Substitutions in a nanobody against a putative pre-16S rRNA nuclease

The target, a putative pre-16S rRNA nuclease from Bacteroidota: MGRILAIDYGLKRCGIAVTDVLGMIPGGLCTVATYTLEKFLSDYIAKEPIDLILVGYPRQMNGQESESMAKIRPFVEKLKKKYPDIPVEYEDERFTSVLAQRSIIEAGIPKMKRRNKGLVDEVSAVIILQSYLERKDYRSSF

The starting nanobody, numbered sequentially like the target: QVQLQESGGGLVQAGGSLRLSCAASGNIISFLTMGWYRQAPGKEREFVAAILIFSRTYYADSVKGRFTISRDNAKNTVYLQMNSLKPEDTAVYYCASPGSDYWGQGTQVTVSS

Computed backbone of the complex, before any changes:
Amino acid sequence: MGRILAIDYGLKRCGIAVTDVLGMIPGGLCTVATYTLEKFLSDYIAKEPIDLILVGYPRQMNGQESESMAKIRPFVEKLKKKYPDIPVEYEDERFTSVLAQRSIIEAGIPKMKRRNKGLVDEVSAVIILQSYLERKDYRSSF
Amino acid sequence: QVQLQESGGGLVQAGGSLRLSCAASGNIISFLTMGWYRQAPGKEREFVAAILIFSRTYYADSVKGRFTISRDNAKNTVYLQMNSLKPEDTAVYYCASPGSDYWGQGTQVTVSS
């Protein structure tokens, strides 16, 4: 049994969420600077069992290439090579930032903290992970 | 830092009810997704219920229809209403924010036949 880890990959910051070791309950872990992400993952995977890594997949709009996607694809390929026993999958992240802001307001988080970009990134990663678990019916097949 | 404190456990006859509470302090993000687990002597810790973002709820099959998880954001408290209790529900109940590995100390629930 191992955790599922989700990454909201941004050009400057990455939000990170994980499940418990049973893969049942998603939760926010942290936000890291993007240039530190590989070090963070190396350290975390060394101490925690990870069964799956999800990477948010920004949808392309009107045919224009996303600058984020040009960075995400090489990162994912590097992960697959470094951790061949851990599947890496993309997860649709449309609307995750809007939904993250709504969930923060609903939880009653103070306005000053709601403007923290790291908070929004971390909650967006939780939404990516929760969406995956709901789609897969993490107690049984959907 | 998150501190989680369970309360509301006790001894109850089969068919009875208990309401567990989990008060959270510290990092509010950990409160967005919370769950209950339980562990009986000699058994592995098992999932009971979760309340997630947008108040989505999930339950283990063994407790569906009998247990209800809810949340009071103003009090930073998660509840587990346990109805129609059975001796098989006897365990230490833990609340958790497991992504950050925060666990409460547990509260004992004992259901007598």
């Amino acid at each position: 049994m191992g955790r599922i880890l989700a990454i909201d990959y941004g050009l400057k910051r990455c939000g990170i969420a994980v499940t418990d070791v049973l893969g049942m309950i998603p939760g926010g872990l942290c936000t890291v600077a993007t240039y530190t992400l590989e070090k963070f993952l190396s350290d975390y995977i060394a101490k925690e069992p990870i069964d799956l890594i999800l990477v948010g997949y920004p949808r392309q709009m009107n045919g224009q290439e996303s600058e984020s996607m040009a960075k995400i694809r090489p990162f994912v390929e590097k992960l697959k090579k470094k951790y061949p026993d851990i599947p890496v999958e993309y997860e649709d992240e449309r609307f995750t930032s809007v939904l993250a802001q709504r969930s923060i307001i609903e939880a009653g988080i103070p306005k000053m903290k709601r403007r923290n970009k790291g908070l929004v990134d971390e909650v967006s990663a939780v939404i990516i992970l929760q969406s995956y678990l709901e789609r897969k019916d993490y107690r049984s097949s959907f | 830092q998150v501190q989680l404190q369970e309360s509301g456990g006790g001894l109850v006859q089969a068919g009875g009810s208990l309401r567990l509470s989990c008060a959270a302090s510290g990092n509010i993000i950990s409160f967005l997704t919370m769950g209950w687990y339980r562990q009986a002597p000699g058994k592995e810790r098992e999932f009971v219920a979760a309340i997630l973002i947008f108040s989505r709820t999930y339950y283990a099959d063994s407790v569906k229809g009998r247990f209800t998880i809810s949340r009071d954001n103003a009090k930073n408290t998660v509840y587990l209403q346990m109805n129609s209790l059975k001796p098989e529900d006897t365990a230490v109940y833990y609340c958790a924010s497991p992504g950050s590995d925060y666990w409460g100390q547990g509260t004992q629930v004992t259901v007598s036949s």

All structures and outcomes here were computed by prediction, and none was measured in an assay.

1. The first candidate carried phenylalanine in place of the nanobody's Leu52, serine in place of Arg56 (both CDR2) and proline in place of Asp101 (CDR3). Predicted binding was impaired relative to the starting sequence, which remained the working design. Phe52 added contact with the target's Ile25, but Ser56 offered only a hydrogen bond to the target's Glu134, where arginine had formed a salt bridge. Losing that charge pair may have contributed.

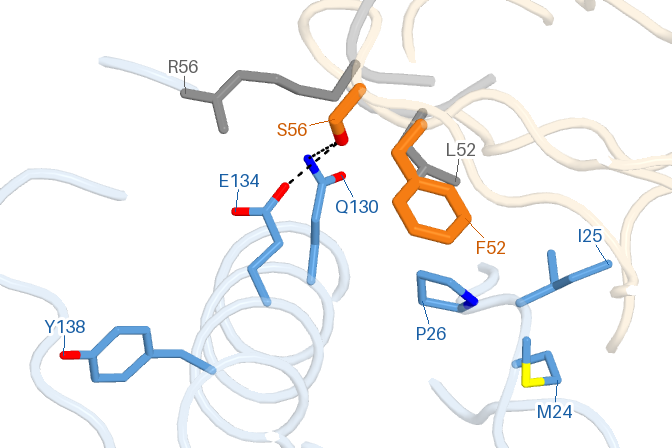
Phenylalanine in place of Leu52 and serine in place of Arg56 near the target's Ile25, Pro26 and Glu134, with old side chains gray, new ones orange and target residues blue. Dashes in these pictures mark polar contacts in a single prediction; some don't hold up in repeat predictions, and the text doesn't count them.

2. Phenylalanine in place of Ile53 (CDR2) came with lysine in place of Arg56. Of the working design and this candidate, the better predicted binder was the working design. Phe53 kept isoleucine's contacts and reached the target's Val123, but the nanobody's Leu32 lost that same residue. Lys56, though still positive, scarcely reached the target's Glu134.

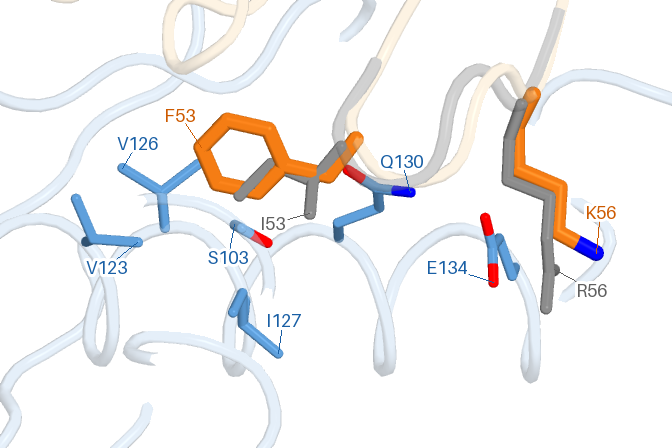
Phenylalanine in place of Ile53 and lysine in place of Arg56, with the target's Val123, Val126, Ile127 and Glu134.

3. Three substitutions fell in CDR2: phenylalanine in place of both Leu52 and Tyr58, and leucine in place of Tyr59. The model judged the combination a loss for binding. Lacking a hydroxyl, Phe58 could not keep tyrosine's hydrogen bond to the target's Glu134. Phe52 merely reproduced leucine's contacts, and position 59 stayed clear of the target.

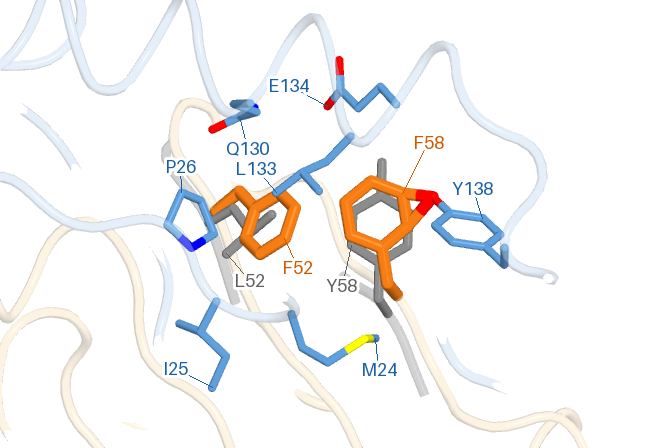
Phenylalanine in place of Leu52 and Tyr58, near the target's Pro26, Gln130, Glu134 and Tyr138.

4. Tyrosine in place of Leu32 was paired with glutamine in place of Gly35, both in CDR1. Predicted binding deteriorated sharply. Leu32 had rested against the target's Val123, and Gly35 had grazed its Ile25. The candidate could not be placed reliably, so crowding by the larger side chains remained a conjecture.

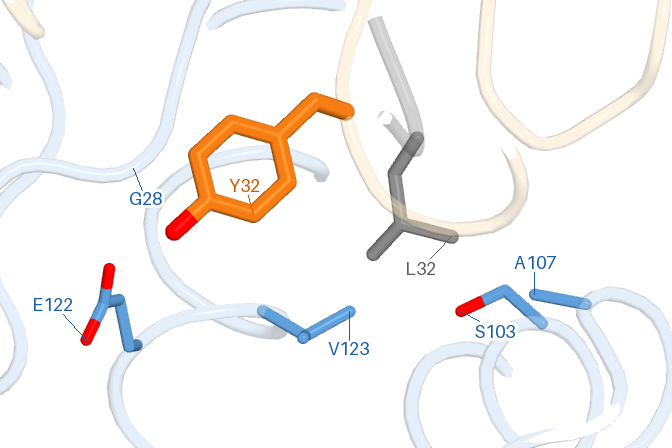
Tyrosine in place of Leu32, laid onto the earlier design's pose near the target's Glu122 and Val123.

5. CDR3 received tyrosine in place of Pro98 and tryptophan in place of Asp101. The predicted consequence was greatly weakened binding. Pro98 had lain against the target's Asp20 and Ile25, with its backbone hydrogen-bonded to Arg3. The aromatic rings may have been too bulky, but again no dependable arrangement emerged.

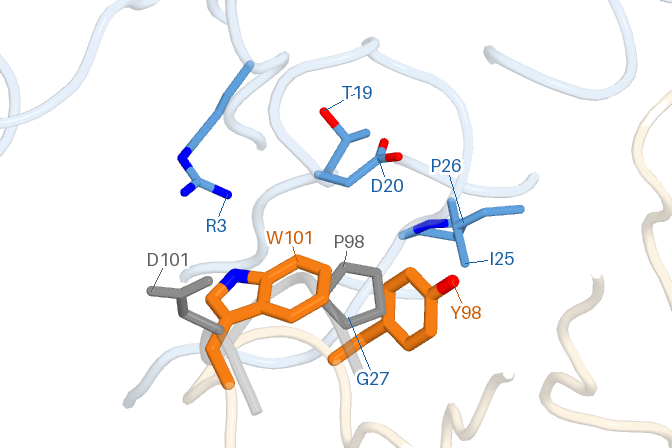
Tyrosine in place of Pro98 and tryptophan in place of Asp101, with the target's Arg3, Asp20 and Ile25.

6. Aspartate in place of Phe54 (CDR2) accompanied arginine in place of Pro98. Modelled binding was severely impaired. Phe54 had packed against the target's Leu99 and Ser103; aspartate instead hydrogen-bonded to Gln130 and brought a negative charge near Glu134, a probable repulsion. The nanobody shifted, and Arg98 lay against the target's Gly28 and Leu29, without proline's former contacts.

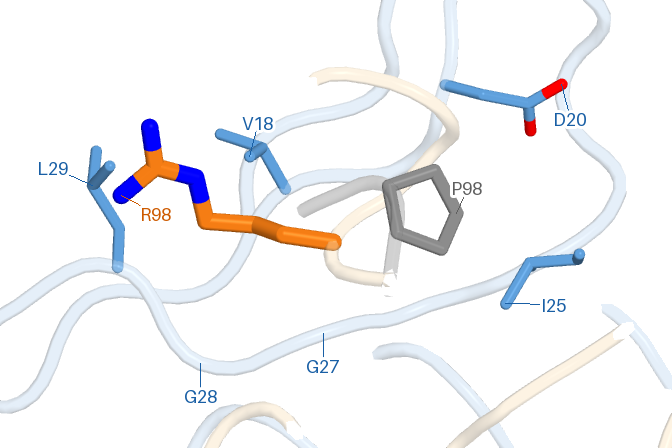
Arginine in place of Pro98, with the target's Asp20, Ile25, Gly28 and Leu29.

7. Serine was introduced in place of both Gly35 and Asp101. Between this candidate and the working design, the prediction favored the working design. Neither old residue had more than brushed the target, and neither serine held a contact. The cost may have been indirect, since the nanobody's framework Tyr37 lost its packing against the target's Leu22 and Ile25.

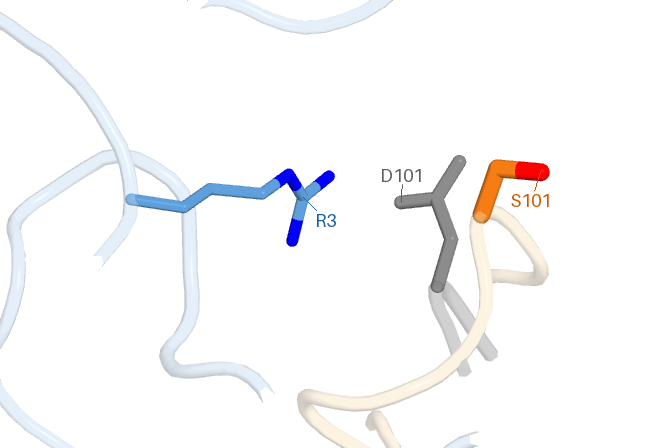
Serine in place of Asp101, with the target's Arg3.

8. Aspartate in place of Phe54 was now combined with glycine in place of Ser55 and methionine in place of Tyr59. This counted as a heavy loss for predicted binding. Asp54 again traded aromatic packing for a hydrogen bond and an unfavorable approach to the target's Glu134, while the nanobody's Ile53 lost its backbone hydrogen bond to Gln130. Positions 55 and 59 made little or no contact, casting suspicion on the aspartate.

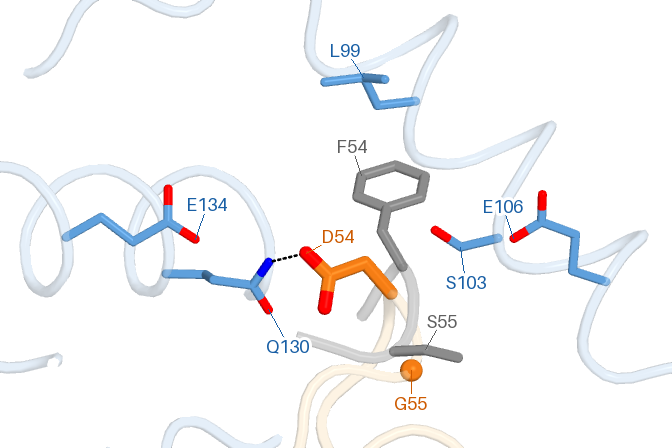
Aspartate in place of Phe54 and glycine in place of Ser55, with the target's Leu99, Ser103, Gln130 and Glu134.

9. This candidate had phenylalanine in place of Leu32, aspartate in place of Tyr58 and valine in place of Tyr59. Binding was expected to deteriorate. Phe32 spread beyond the target's Val123 to Ser103, Ile104, Ala107 and Ile109, and Asp58 formed a salt bridge with its Arg139. These gains apparently did not repay the loss of Tyr58's contacts with the target's Glu134 and Tyr138, and of the hydrogen bond from the nanobody's Ser100 to the target's Gly28.

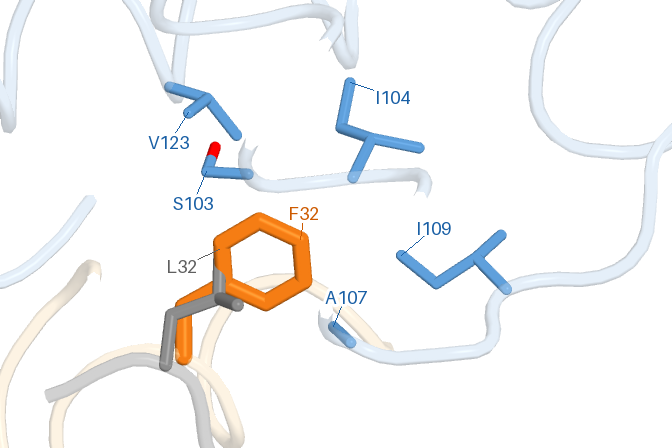
Phenylalanine in place of Leu32, with the target's Ser103, Ile104, Ala107, Ile109 and Val123.

10. Leucine in place of Arg56 was joined by glutamate in place of Gly99 (CDR3). The computed consequence was weakened binding. Leucine could not form the salt bridge with the target's Glu134. Gly99 had lain lightly along the target's Val18, Thr19 and Gly27 to Leu29, whereas glutamate pressed against Gly28 and approached the like-charged Glu122. Both changes plausibly worsened the electrostatic match.

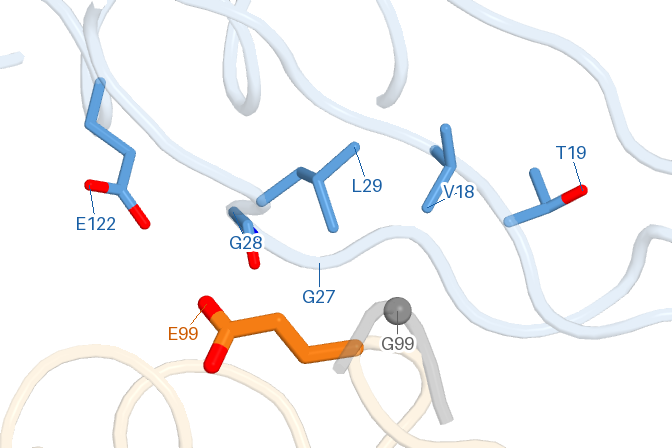
Glutamate in place of Gly99, with the target's Val18, Gly28 and Glu122.

11. Phenylalanine in place of Met34 (CDR1) came with isoleucine in place of Phe54. Predicted binding was greatly impaired. Position 34 only skimmed the target's Ile25, before and after. Ile54 gave up the packing against the target's Leu99 and Ser103, and the framework's Asn73 lost its hydrogen bond to the backbone of the target's Glu106.

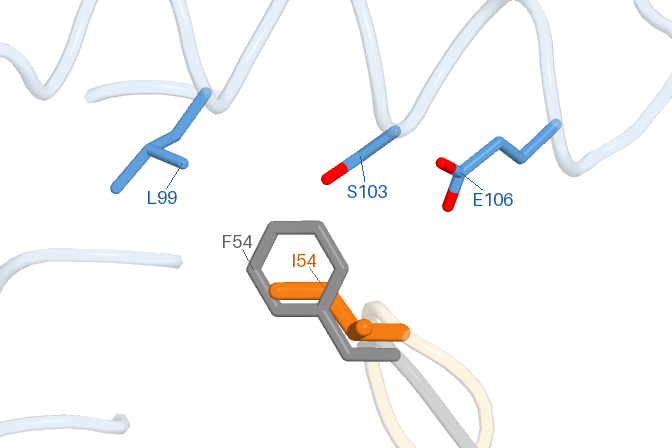
Isoleucine in place of Phe54, with the target's Leu99, Ser103 and Glu106.

12. Isoleucine in place of Phe54 returned, with lysine in place of Arg56 and tryptophan in place of Asp101. Of the two sequences, the working design was by far the better predicted binder. Lys56 did form a salt bridge with the target's Glu134 this time, and Trp101 reached its Tyr44 and Lys47. Yet Ile54 again hardly met the target's Ser103, and neighboring Ile53 lost its backbone hydrogen bond, suggesting that branching close to the backbone suited position 54 poorly.

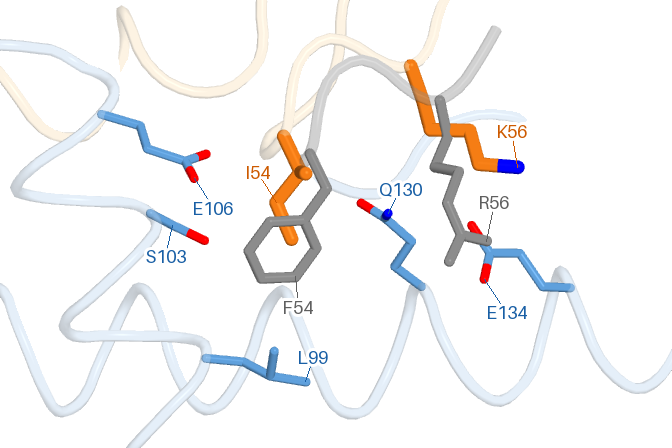
Isoleucine in place of Phe54 and lysine in place of Arg56, with the target's Leu99, Ser103 and Glu134.

13. Proline in place of Thr33 (CDR1), leucine in place of Phe54 and glycine in place of Pro98 were made together. The model rated them a gain for binding, and this candidate became the working design. Pro33 gave up threonine's hydrogen bond to the target's Pro26 but packed against both Pro26 and Val126. Leu54 retained contact with the target's Ser103, while Gly98 touched the target only lightly. The nanobody shifted: its Ile28 and Ile29 lost contacts, but Phe31 settled against the target's Ser103, Ile104 and Ala107. Removing the ring at position 98 may have permitted this reseating, although no substitution could be credited alone.

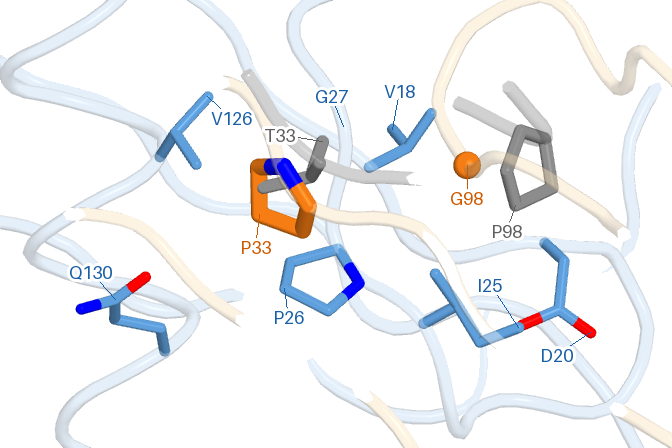
Proline in place of Thr33 and glycine in place of Pro98, with the target's Ile25, Pro26 and Val126.

14. The new working design received isoleucine in place of Leu52 and asparagine in place of Tyr58. Predicted binding deteriorated. Ile52 kept leucine's partners. Tyr58, however, had come to hydrogen-bond to the backbone of the target's Met24 and lie against Met24, Leu133 and Asp137; the shorter asparagine merely grazed Asp137. The nanobody's Phe31 also lost its new packing.

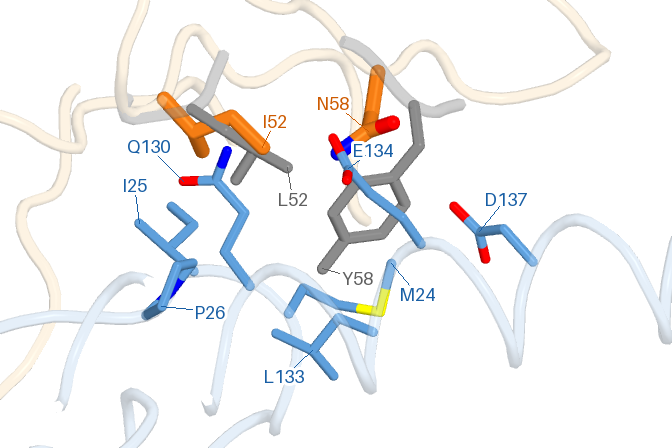
Isoleucine in place of Leu52 and asparagine in place of Tyr58, with the target's Met24, Pro26, Leu133 and Asp137.

15. Arginine was introduced in place of both Tyr58 and Ser100 (CDR3). Of the working design and this candidate, the better predicted binder was the candidate, which was carried forward. Arg58 kept the hydrogen bond to the target's Met24 and the packing against Leu133, and took over a salt bridge with Asp137 from the nanobody's Lys64. Where serine had only brushed the target's Gly28, Arg100 hydrogen-bonded to the backbone of Gly28 and Leu29 and paired with Glu122. Arginine's reach and guanidinium group probably suited both sites, each offering a carboxylate near accessible backbone.

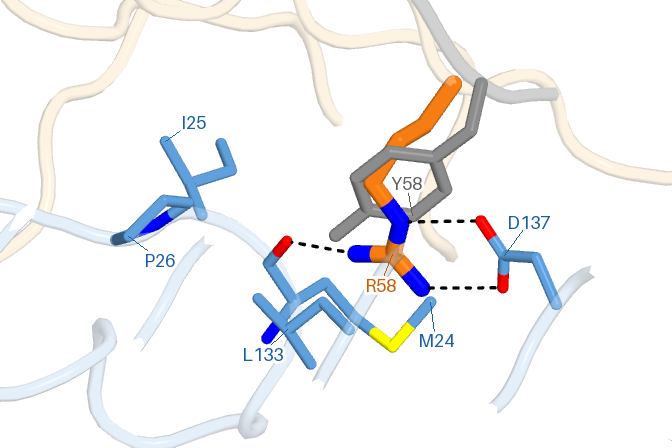
Arginine in place of Tyr58, with the target's Met24, Leu133 and Asp137.

16. Phenylalanine in place of Leu32, lysine in place of Arg58 and proline in place of Gly99 followed. They amounted to a predicted loss for binding. Phe32 exchanged the target's Val126 for Val123, and Lys58 kept arginine's polar contacts but left Leu133. Pro99 made new contacts but lacked glycine's backbone hydrogen bond to the target's Val18, and neighboring Arg100 lost its hydrogen bonds to Gly28 and Leu29. Proline may have distorted the loop.

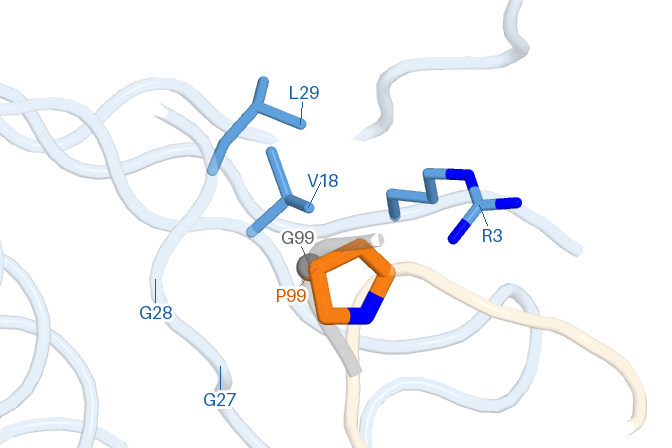
Proline in place of Gly99, with the target's Arg3, Val18, Gly28 and Leu29.

17. Valine in place of Leu52 was paired with lysine in place of Gly99. Binding was predicted to deteriorate steeply. The shorter valine no longer reached the target's Glu134. Lys99 forfeited the hydrogen bond to the target's Val18 without forming a salt bridge to nearby Glu122, and the nanobody's Phe31 and Arg100 both lost contacts. Position 99 seemed to leave little room for a side chain.

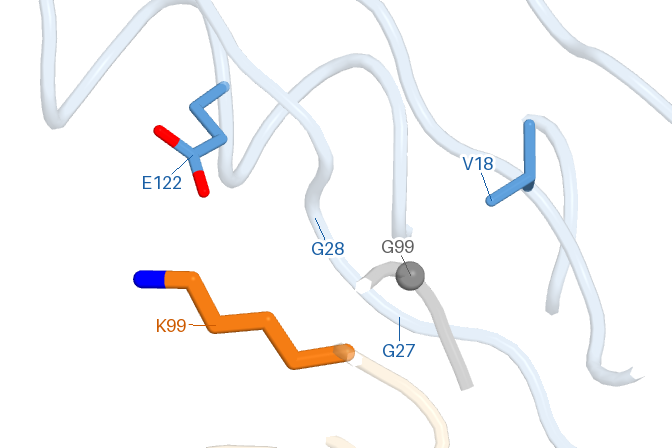
Lysine in place of Gly99, with the target's Val18, Gly27, Gly28 and Glu122.

The best design was candidate 15, which combined Pro33, Leu54, Gly98, Arg58 and Arg100. Its interface was modelled with confidence, and it was predicted to bind far better than the starting nanobody.

Its sequence: QVQLQESGGGLVQAGGSLRLSCAASGNIISFLPMGWYRQAPGKEREFVAAILILSRTRYADSVKGRFTISRDNAKNTVYLQMNSLKPEDTAVYYCASGGRDYWGQGTQVTVSS

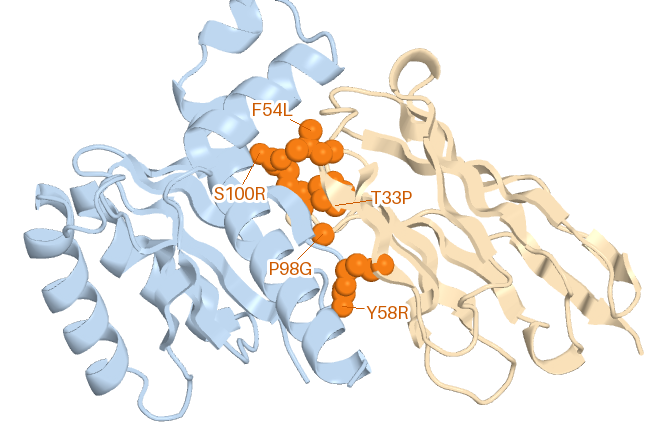
The final complex, with the target pale blue, the nanobody pale orange and the side chains that differ from the start as orange spheres.

The predictions favored a nonpolar center bordered by positive charges. The nanobody's Phe31, Leu32, Pro33 and Ile53 covered the target's helical surface around Ile104, Val123, Val126 and Ile127. Leu52 spanned the target's Pro26, Gln130 and Glu134, while framework Tyr37 and Phe47 held its loop at Met24 and Ile25. Arginines at nanobody positions 56, 58 and 100 paired with the target's Glu134, Asp137 and Glu122, respectively, and the nanobody's Asp101 paired with the target's Arg3. Glycine was favored at nanobody positions 98 and 99, and leucine or phenylalanine at 54.

The predictions disfavored acidic residues near the target's Glu122 or Glu134, isoleucine at nanobody position 54, aromatic rings at 32, bulky side chains at 98 and replacement of Leu52, Arg56 or Gly99. Because every candidate combined substitutions, these preferences remained inferences about individual positions.